# Editing a nanobody against a bacterial prolyl isomerase

A tryptophan, set among other aromatic and aliphatic side chains, marked the binding site on the target, a bacterial peptidyl-prolyl cis-trans isomerase. Charged and polar residues and a proline-rich loop completed the surface.

Target sequence: MEETDSGLFIQVLQGGSGPPAGYGDEMGVHYTVWLPNGSKVDSSHDHDPPEPYPLILGSTSLIDGWVEGVTGMRMGERRKLVLPYDLAYGTEGRPPAIPAYSPLVFEVELADHIPAGEG

Starting nanobody (VHH) sequence: QVQLQESGGGLVQAGGSLRLSCAASGNSFSRYDFGWYRQAPGKERELVASITPYDLTYYADSVKGRFTISRDNAKNTVYLQMNSLKPEDTAVYYCAAKEYKYPFLPVDSKEEYTYWGQGTQVTVSS

Backbone model:
């Protein structure tokens, strides 16, 4: 697992193919998120229907660690991300699920990718 | 849209127990956070307990250890088990719901519950 300059930890669990995700790209991302103690907060796989979350990198408003963590992913890539609290919900958290000063652990998969200009 | 209906309120002696139920109708029960609020006469409404789709819970300090929130997705129902009741627990209890927000989106300064039941009276006599 590699620490970036921001303090985000990234581990590639499964490599992907094709161009890396960049700003302006349309993406669909599957995710699971836990608290550090292993409690599950949410998973896109549990939704009905179980769809990847659609976003436009750089346009969709996201917490900082997630923006950094999914940038550069390739189609089919899976990553583990460990967000320190300042890259997540900070000193206030997001009650009831996410306490103040809480790190978050994500697993993400790039399930859909339309690079900018291919629309 | 979600509609909520509370039941299980009533008169009980101090030290007793009640179980409130909140039946939810509408789509996607499993996508909602639920909360129990209460309001005593002349007081502001307060959050008593809440629960996420993954059973992560919150309790107000005044009820910790005495109240338990739970949910039954098969019955589309949320419960509040209230034990060791005190006269200061006397209030109208409201079930509330809001859609569970994705845990990578920024938080608005206040996340308000958007759906509310009509309330059920709980009266605790000394």
């Amino acid at each position: 697992m590699e620490e970036t300059d921001s303090g985000l930890f990234i581990q590639v669990l499964q490599g992907g193919s094709g161009p890396p995700a960049g700003y302006g790209d349309e993406m669909g991302v599957h995710y699971t998120v836990w608290l550090p103690n292993g409690s599950k907060v949410d998973s896109s796989h549990d939704h009905d229907p179980p769809e990847p979350y659609p976003l436009i990198l750089g346009s969709t408003s996201l917490i900082d660690g997630w923006v950094e963590g999914v940038t550069g992913m390739r189609m089919g890539e899976r990553r583990k991300l460990v967000l320190p609290y300042d890259l997540a919900y900070g000193t206030e958290g997001r009650p009831p699920a996410i306490p103040a000063y809480s790190p978050l652990v994500f697993e993400v998969e790039l399930a859909d990718h339309i690079p900018a200009g291919e629309g | 849209q979600v509609q909520l209906q509370e039941s299980g309120g009533g008169l009980v002696q101090a030290g007793g127990s009640l179980r409130l139920s909140c039946a939810a109708s509408g789509n996607s029960f499993s996508r909602y956070d639920f909360g129990w609020y209460r309001q005593a006469p002349g007081k502001e409404r307060e959050l008593v307990a809440s629960i996420t789709p993954y059973d992560l819970t919150y309790y107000a300090d005044s009820v910790k250890g005495r109240f338990t929130i739970s949910r039954d997705n098969a019955k589309n129902t949320v419960y509040l088990q209230m034990n060791s009741l005190k006269p200061e627990d006397t209030a109208v209890y409201y079930c509330a719901a809001k859609e569970y927000k994705y845990p990578f989106l920024p938080v608005d300064s206040k996340e308000e519950y958007t759906y509310w039941g009509q309330g059920t009276q709980v009266t605790v006599s000394s």

All structures and binding outcomes here were predicted, with no experimental measurements behind them. Numbering ran sequentially along each chain, without an antibody scheme.

The binder's CDR3 loop placed Phe104 against target Trp66, while CDR2 met the target around Val41 and Pro96. Each trial edited the best design so far, called the parent.

## 1. F104Y

Binder Phe104 sat among target Tyr31, Tyr53, Leu62, Ile63, Trp66 and Phe106, its backbone hydrogen-bonded to Ile63 and Tyr89. F104Y added a hydroxyl to the ring. Computed binding went down sharply, and the starting design remained the parent. No reliable pose emerged, but burying a polar group in this hydrophobic pocket was probably costly.

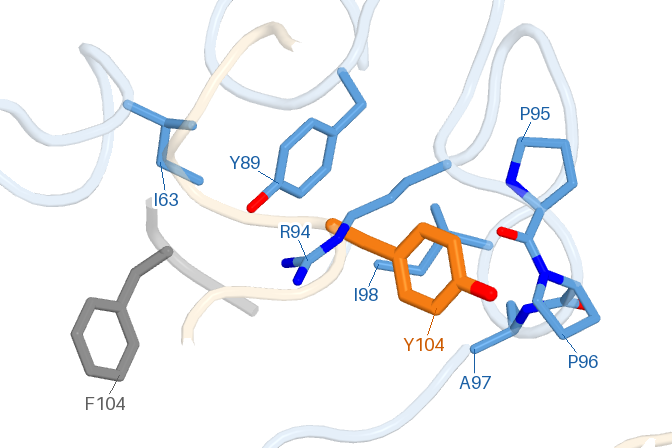
F104Y overlaid on the parent's pose near target Ile63 and Tyr89, with the old side chain gray, the new one orange and target residues blue. These views use one predicted model apiece and draw its polar contacts as dashes; the discussion ignores those that don't recur across predictions.

## 2. Y100F

Y100F removed the hydroxyl of binder Tyr100, which touched target Val41 and Asp42 and hydrogen-bonded to the Val41 backbone. Computed binding held about level, so the parent was kept. Phe100 lay against target Val41, Arg94 and Ala97, while hydrogen bonds from binder Tyr54 to target Asp42 and from binder Pro103 to target Tyr89 disappeared. The new packing may have offset the lost bonds.

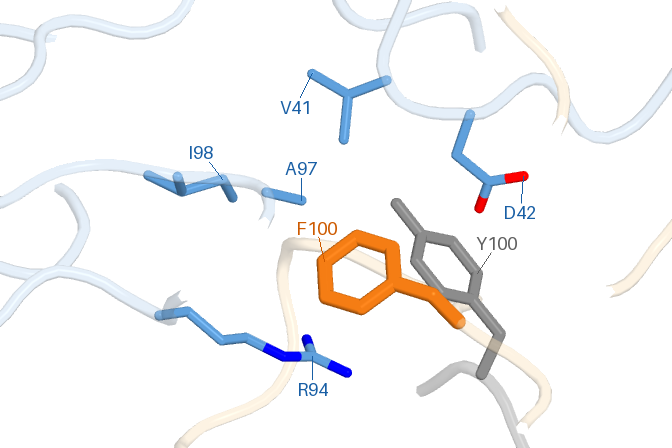
Y100F beside target Val41, Asp42, Arg94 and Ala97.

## 3. Y54F+P103D

Binder Tyr54 lay along target Lys40, Val41, Asp42 and Asp46, hydrogen-bonding to both aspartates and the Ser43 backbone. Binder Pro103 touched target Tyr31, Val33, Val41 and Asp42. With Y54F+P103D, computed binding went far down, and the pair was dropped. The complex could not be modelled confidently. Losing the hydroxyl or placing a carboxylate near target Asp42 could each have been responsible.

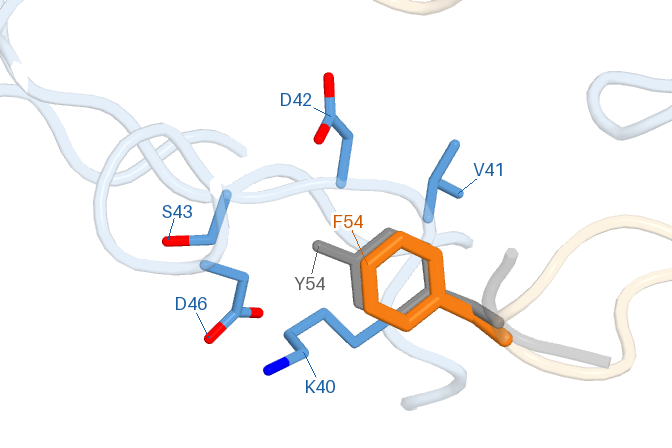
Y54F with target Lys40, Asp42, Ser43 and Asp46.

## 4. Y54W

Y54W put an indole where binder Tyr54 had bonded to target Asp42, Ser43 and Asp46. Computed binding went down steeply, leaving the parent in place. The variant had no dependable pose, but the larger ring probably could not reproduce tyrosine's hydrogen-bond geometry.

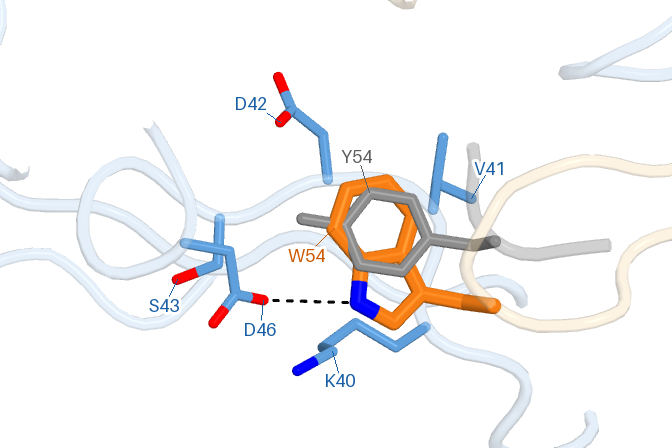
Y54W with target Val41, Asp42, Ser43 and Asp46.

## 5. L56W+Y100R

L56W+Y100R changed binder Leu56, which rested on target Val41 and Ala97, and binder Tyr100, beside target Val41 and Asp42. The pair sent computed binding far down and was discarded. No trustworthy pose was found. Tryptophan's bulk or arginine's charge may have suited the Val41 surface poorly, though neither edit was tested alone.

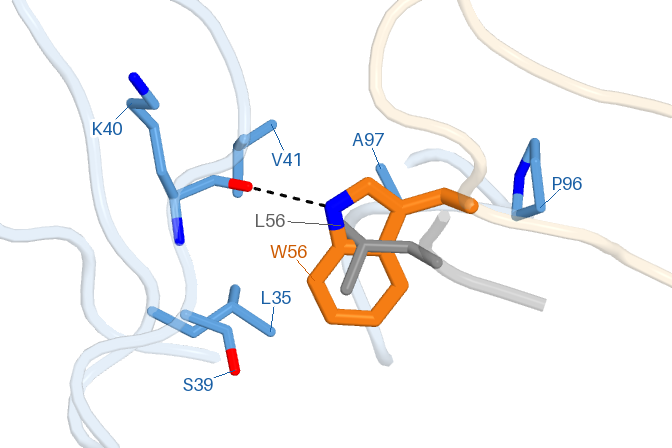
L56W near target Leu35, Val41 and Ala97.

## 6. F104R

F104R substituted arginine for the binder ring that touched target Trp66 and its hydrophobic neighbours. Computed binding went down by a wide margin, and the parent stood. Placement of the binder was uncertain, but a charged group would likely have shed water for little return in this pocket.

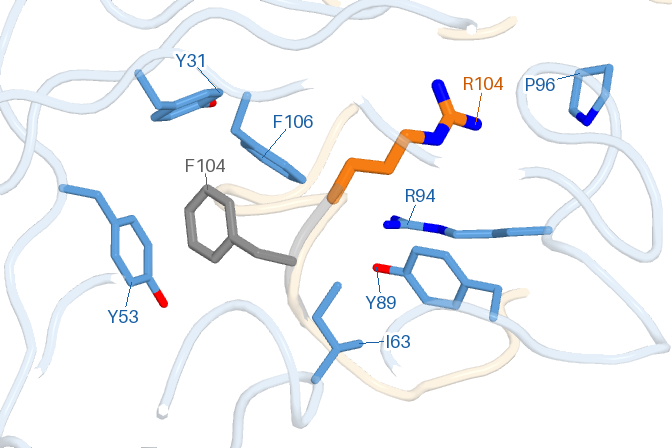
F104R overlaid on the parent's pose among target Tyr31, Tyr53, Ile63 and Phe106.

## 7. Y54Q+K101D

Binder Tyr54 engaged target Asp42 and Asp46, and the backbone of binder Lys101 hydrogen-bonded to target Arg94. After Y54Q+K101D, computed binding went down heavily, so neither edit was kept. Without a reliable pose, the explanations stayed tentative: glutamine lacked the ring's reach and packing surface, and aspartate reversed a charge near an acidic patch.

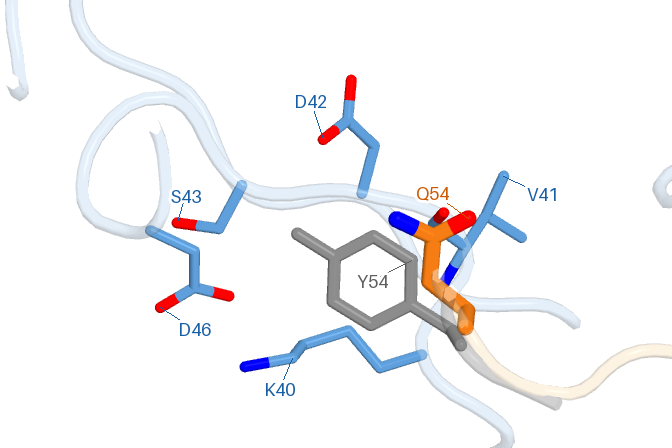
Y54Q overlaid on the parent's pose beside target Asp42, Ser43 and Asp46.

## 8. Y54N+F104P

Y54N+F104P replaced two binder rings, Tyr54 at the target's aspartates and Phe104 against target Trp66. Computed binding went far down, and the parent was retained. The model settled on no convincing arrangement. Asparagine may have been too short, while proline could have left the pocket underfilled and removed a backbone hydrogen-bond donor.

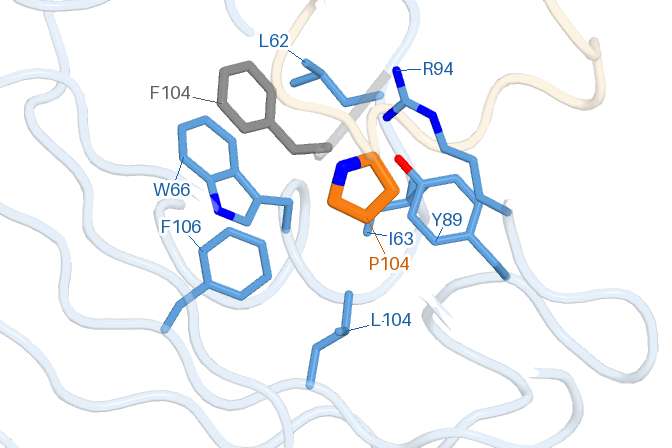
F104P overlaid on the parent's pose near target Leu62, Ile63, Trp66 and Tyr89.

## 9. L56I+F104M

L56I+F104M kept hydrophobic side chains at binder Leu56, on target Val41 and Ala97, and at binder Phe104, in the pocket. Computed binding went down greatly, and both edits were set aside. No pose was secure enough to read. Shape probably mattered beyond hydrophobicity at one or both positions.

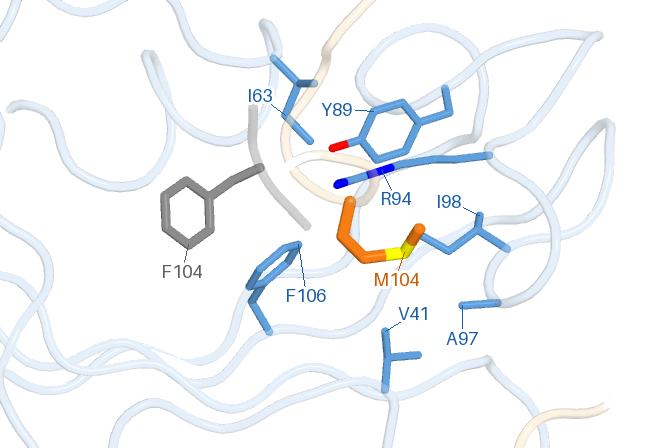
F104M overlaid on the parent's pose near target Ile63, Tyr89 and Phe106.

## 10. V107Y

Binder Val107 leaned on target Tyr89 and Arg94, and V107Y enlarged it. This edit took computed binding far down, so the starting design was still the parent. New contacts could not be assigned confidently, but the ring may have lacked room.

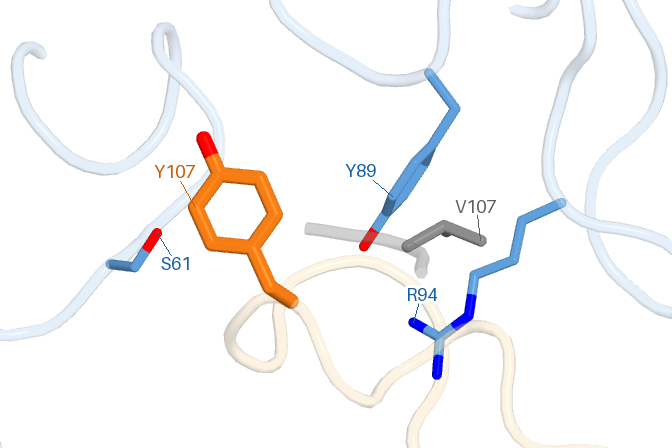
V107Y overlaid on the parent's pose beside target Ser61, Tyr89 and Arg94.

## 11. K101R

K101R preserved the charge of binder Lys101, whose backbone bonded to target Arg94. Computed binding went down, and lysine stayed. Arg101 only grazed target Asp42 and lacked the Arg94 bond, suggesting that the larger side chain had shifted the loop.

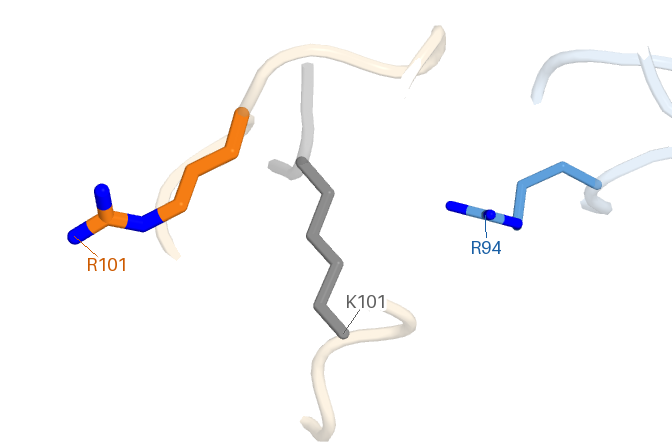
K101R beside target Arg94.

## 12. P106K

Binder Pro106 rested against target Ser61 and Leu62. With P106K, computed binding went up, and this variant became the parent. Lys106 kept those contacts, reached target Ile63, made a backbone-to-backbone hydrogen bond with Ser61 and formed a salt bridge with Asp64. The gain plausibly came from two things proline lacked, a backbone NH and a positive charge.

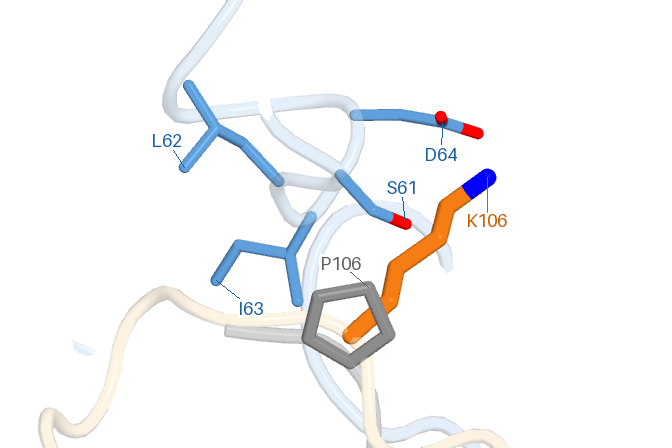
P106K with target Ser61, Leu62, Ile63 and Asp64.

## 13. T52S+Y100I

Binder Thr52 touched target Pro96 and Ala97, while binder Tyr100 touched target Asp42 and bonded to the Val41 backbone. T52S+Y100I made both smaller. Computed binding went up, and both edits were carried forward.

Ser52 only brushed target Pro96 and Ala97, and Ile100 scarcely reached target Asp42. Binder Asp33 gained contact with target Pro96, while binder Pro103 lost target Val41. These contacts did not readily explain the gain, and neither edit could be credited alone.

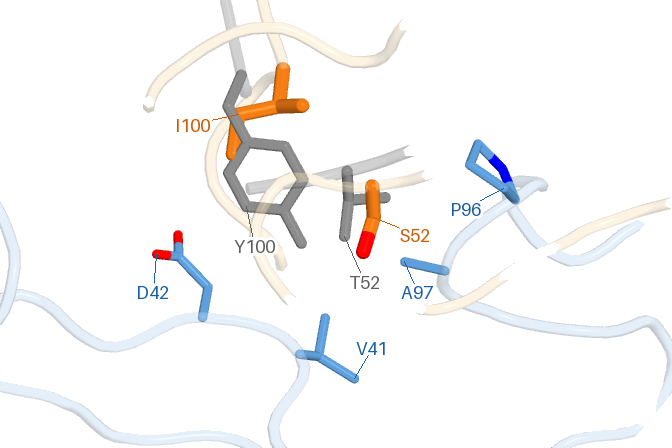
T52S+Y100I near target Val41, Asp42, Pro96 and Ala97.

## 14. Y102P

Y102P replaced binder Tyr102, which lay against target Tyr31, His47 and Tyr53 and bonded through its backbone to Arg94. Computed binding went up, making this the new parent. Pro102 kept all of those partners except His47, and binder Pro103 regained target Val41. Consecutive prolines may have stiffened the loop in a shape that fitted the site.

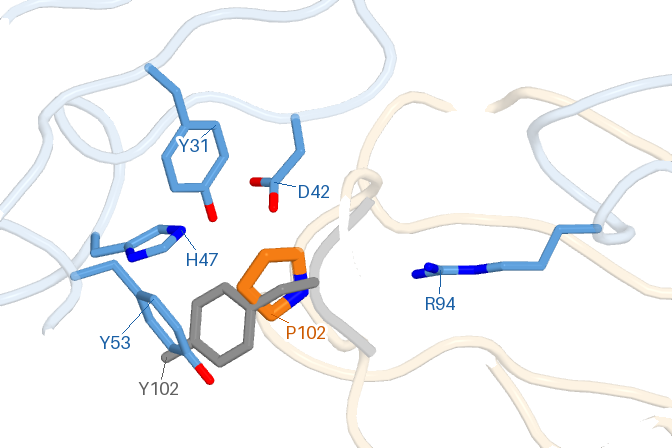
Y102P among target Tyr31, His47, Tyr53 and Arg94.

## 15. D33Y

Binder Asp33, in CDR1, touched target Pro96, and D33Y made it aromatic. Computed binding went down sharply, so the parent was kept. Tyr33 still touched Pro96, and binder Ile100 and Phe104 gained packing against target Asp42 and Ile63, respectively. The contacts left the decline unexplained.

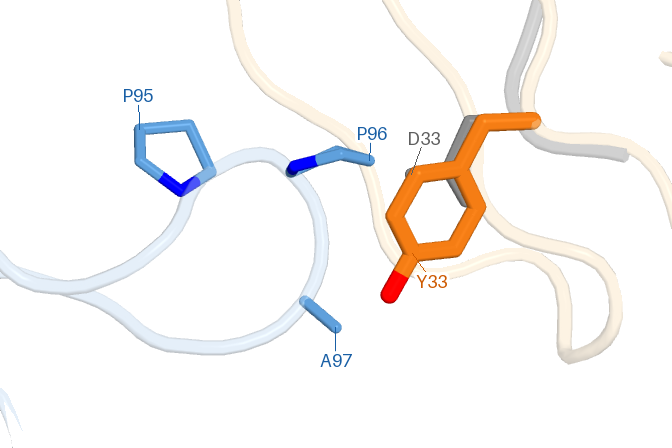
D33Y beside target Pro95, Pro96 and Ala97.

## What the predictions favored

The best design carried T52S+Y100I+Y102P+P106K. Its computed binding was far above that of the start, and its interface was modelled with confidence.

Final sequence: QVQLQESGGGLVQAGGSLRLSCAASGNSFSRYDFGWYRQAPGKERELVASISPYDLTYYADSVKGRFTISRDNAKNTVYLQMNSLKPEDTAVYYCAAKEIKPPFLKVDSKEEYTYWGQGTQVTVSS

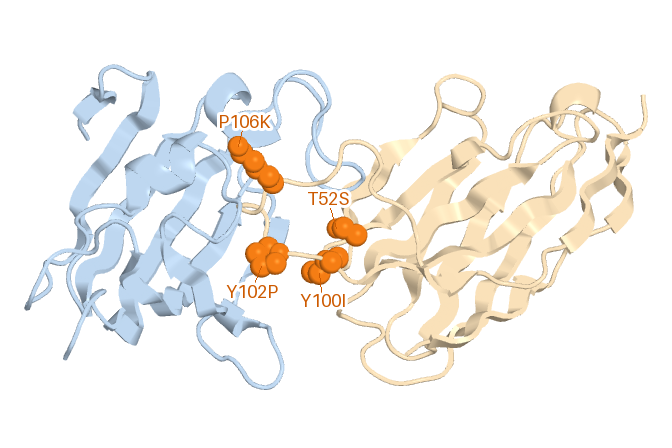
The final complex, with the target pale blue, the binder pale orange and side chains that differ from the start as orange spheres.

The predictions favored a CDR3 with prolines at binder positions 102 and 103, phenylalanine at 104 in the target's Trp66 pocket, and backbone hydrogen bonds to target Ile63, Tyr89 and Arg94. Around that core they preferred lysine at binder position 106, paired with target Asp64, along with lysine at 101 and compact valine at 107. In CDR2, binder Tyr54 supplied a ring and hydroxyl for target Ser43 and Asp46, while binder Leu56 and Tyr58 covered nonpolar patches. Position 100 did not need tyrosine.

The predictions argued against polar or charged replacements at binder position 104, arginine at 101, tryptophan at 54, and tyrosine at 33 or 107. The case for preserving Leu56 and Pro103 was less certain, because they were changed only alongside other edits.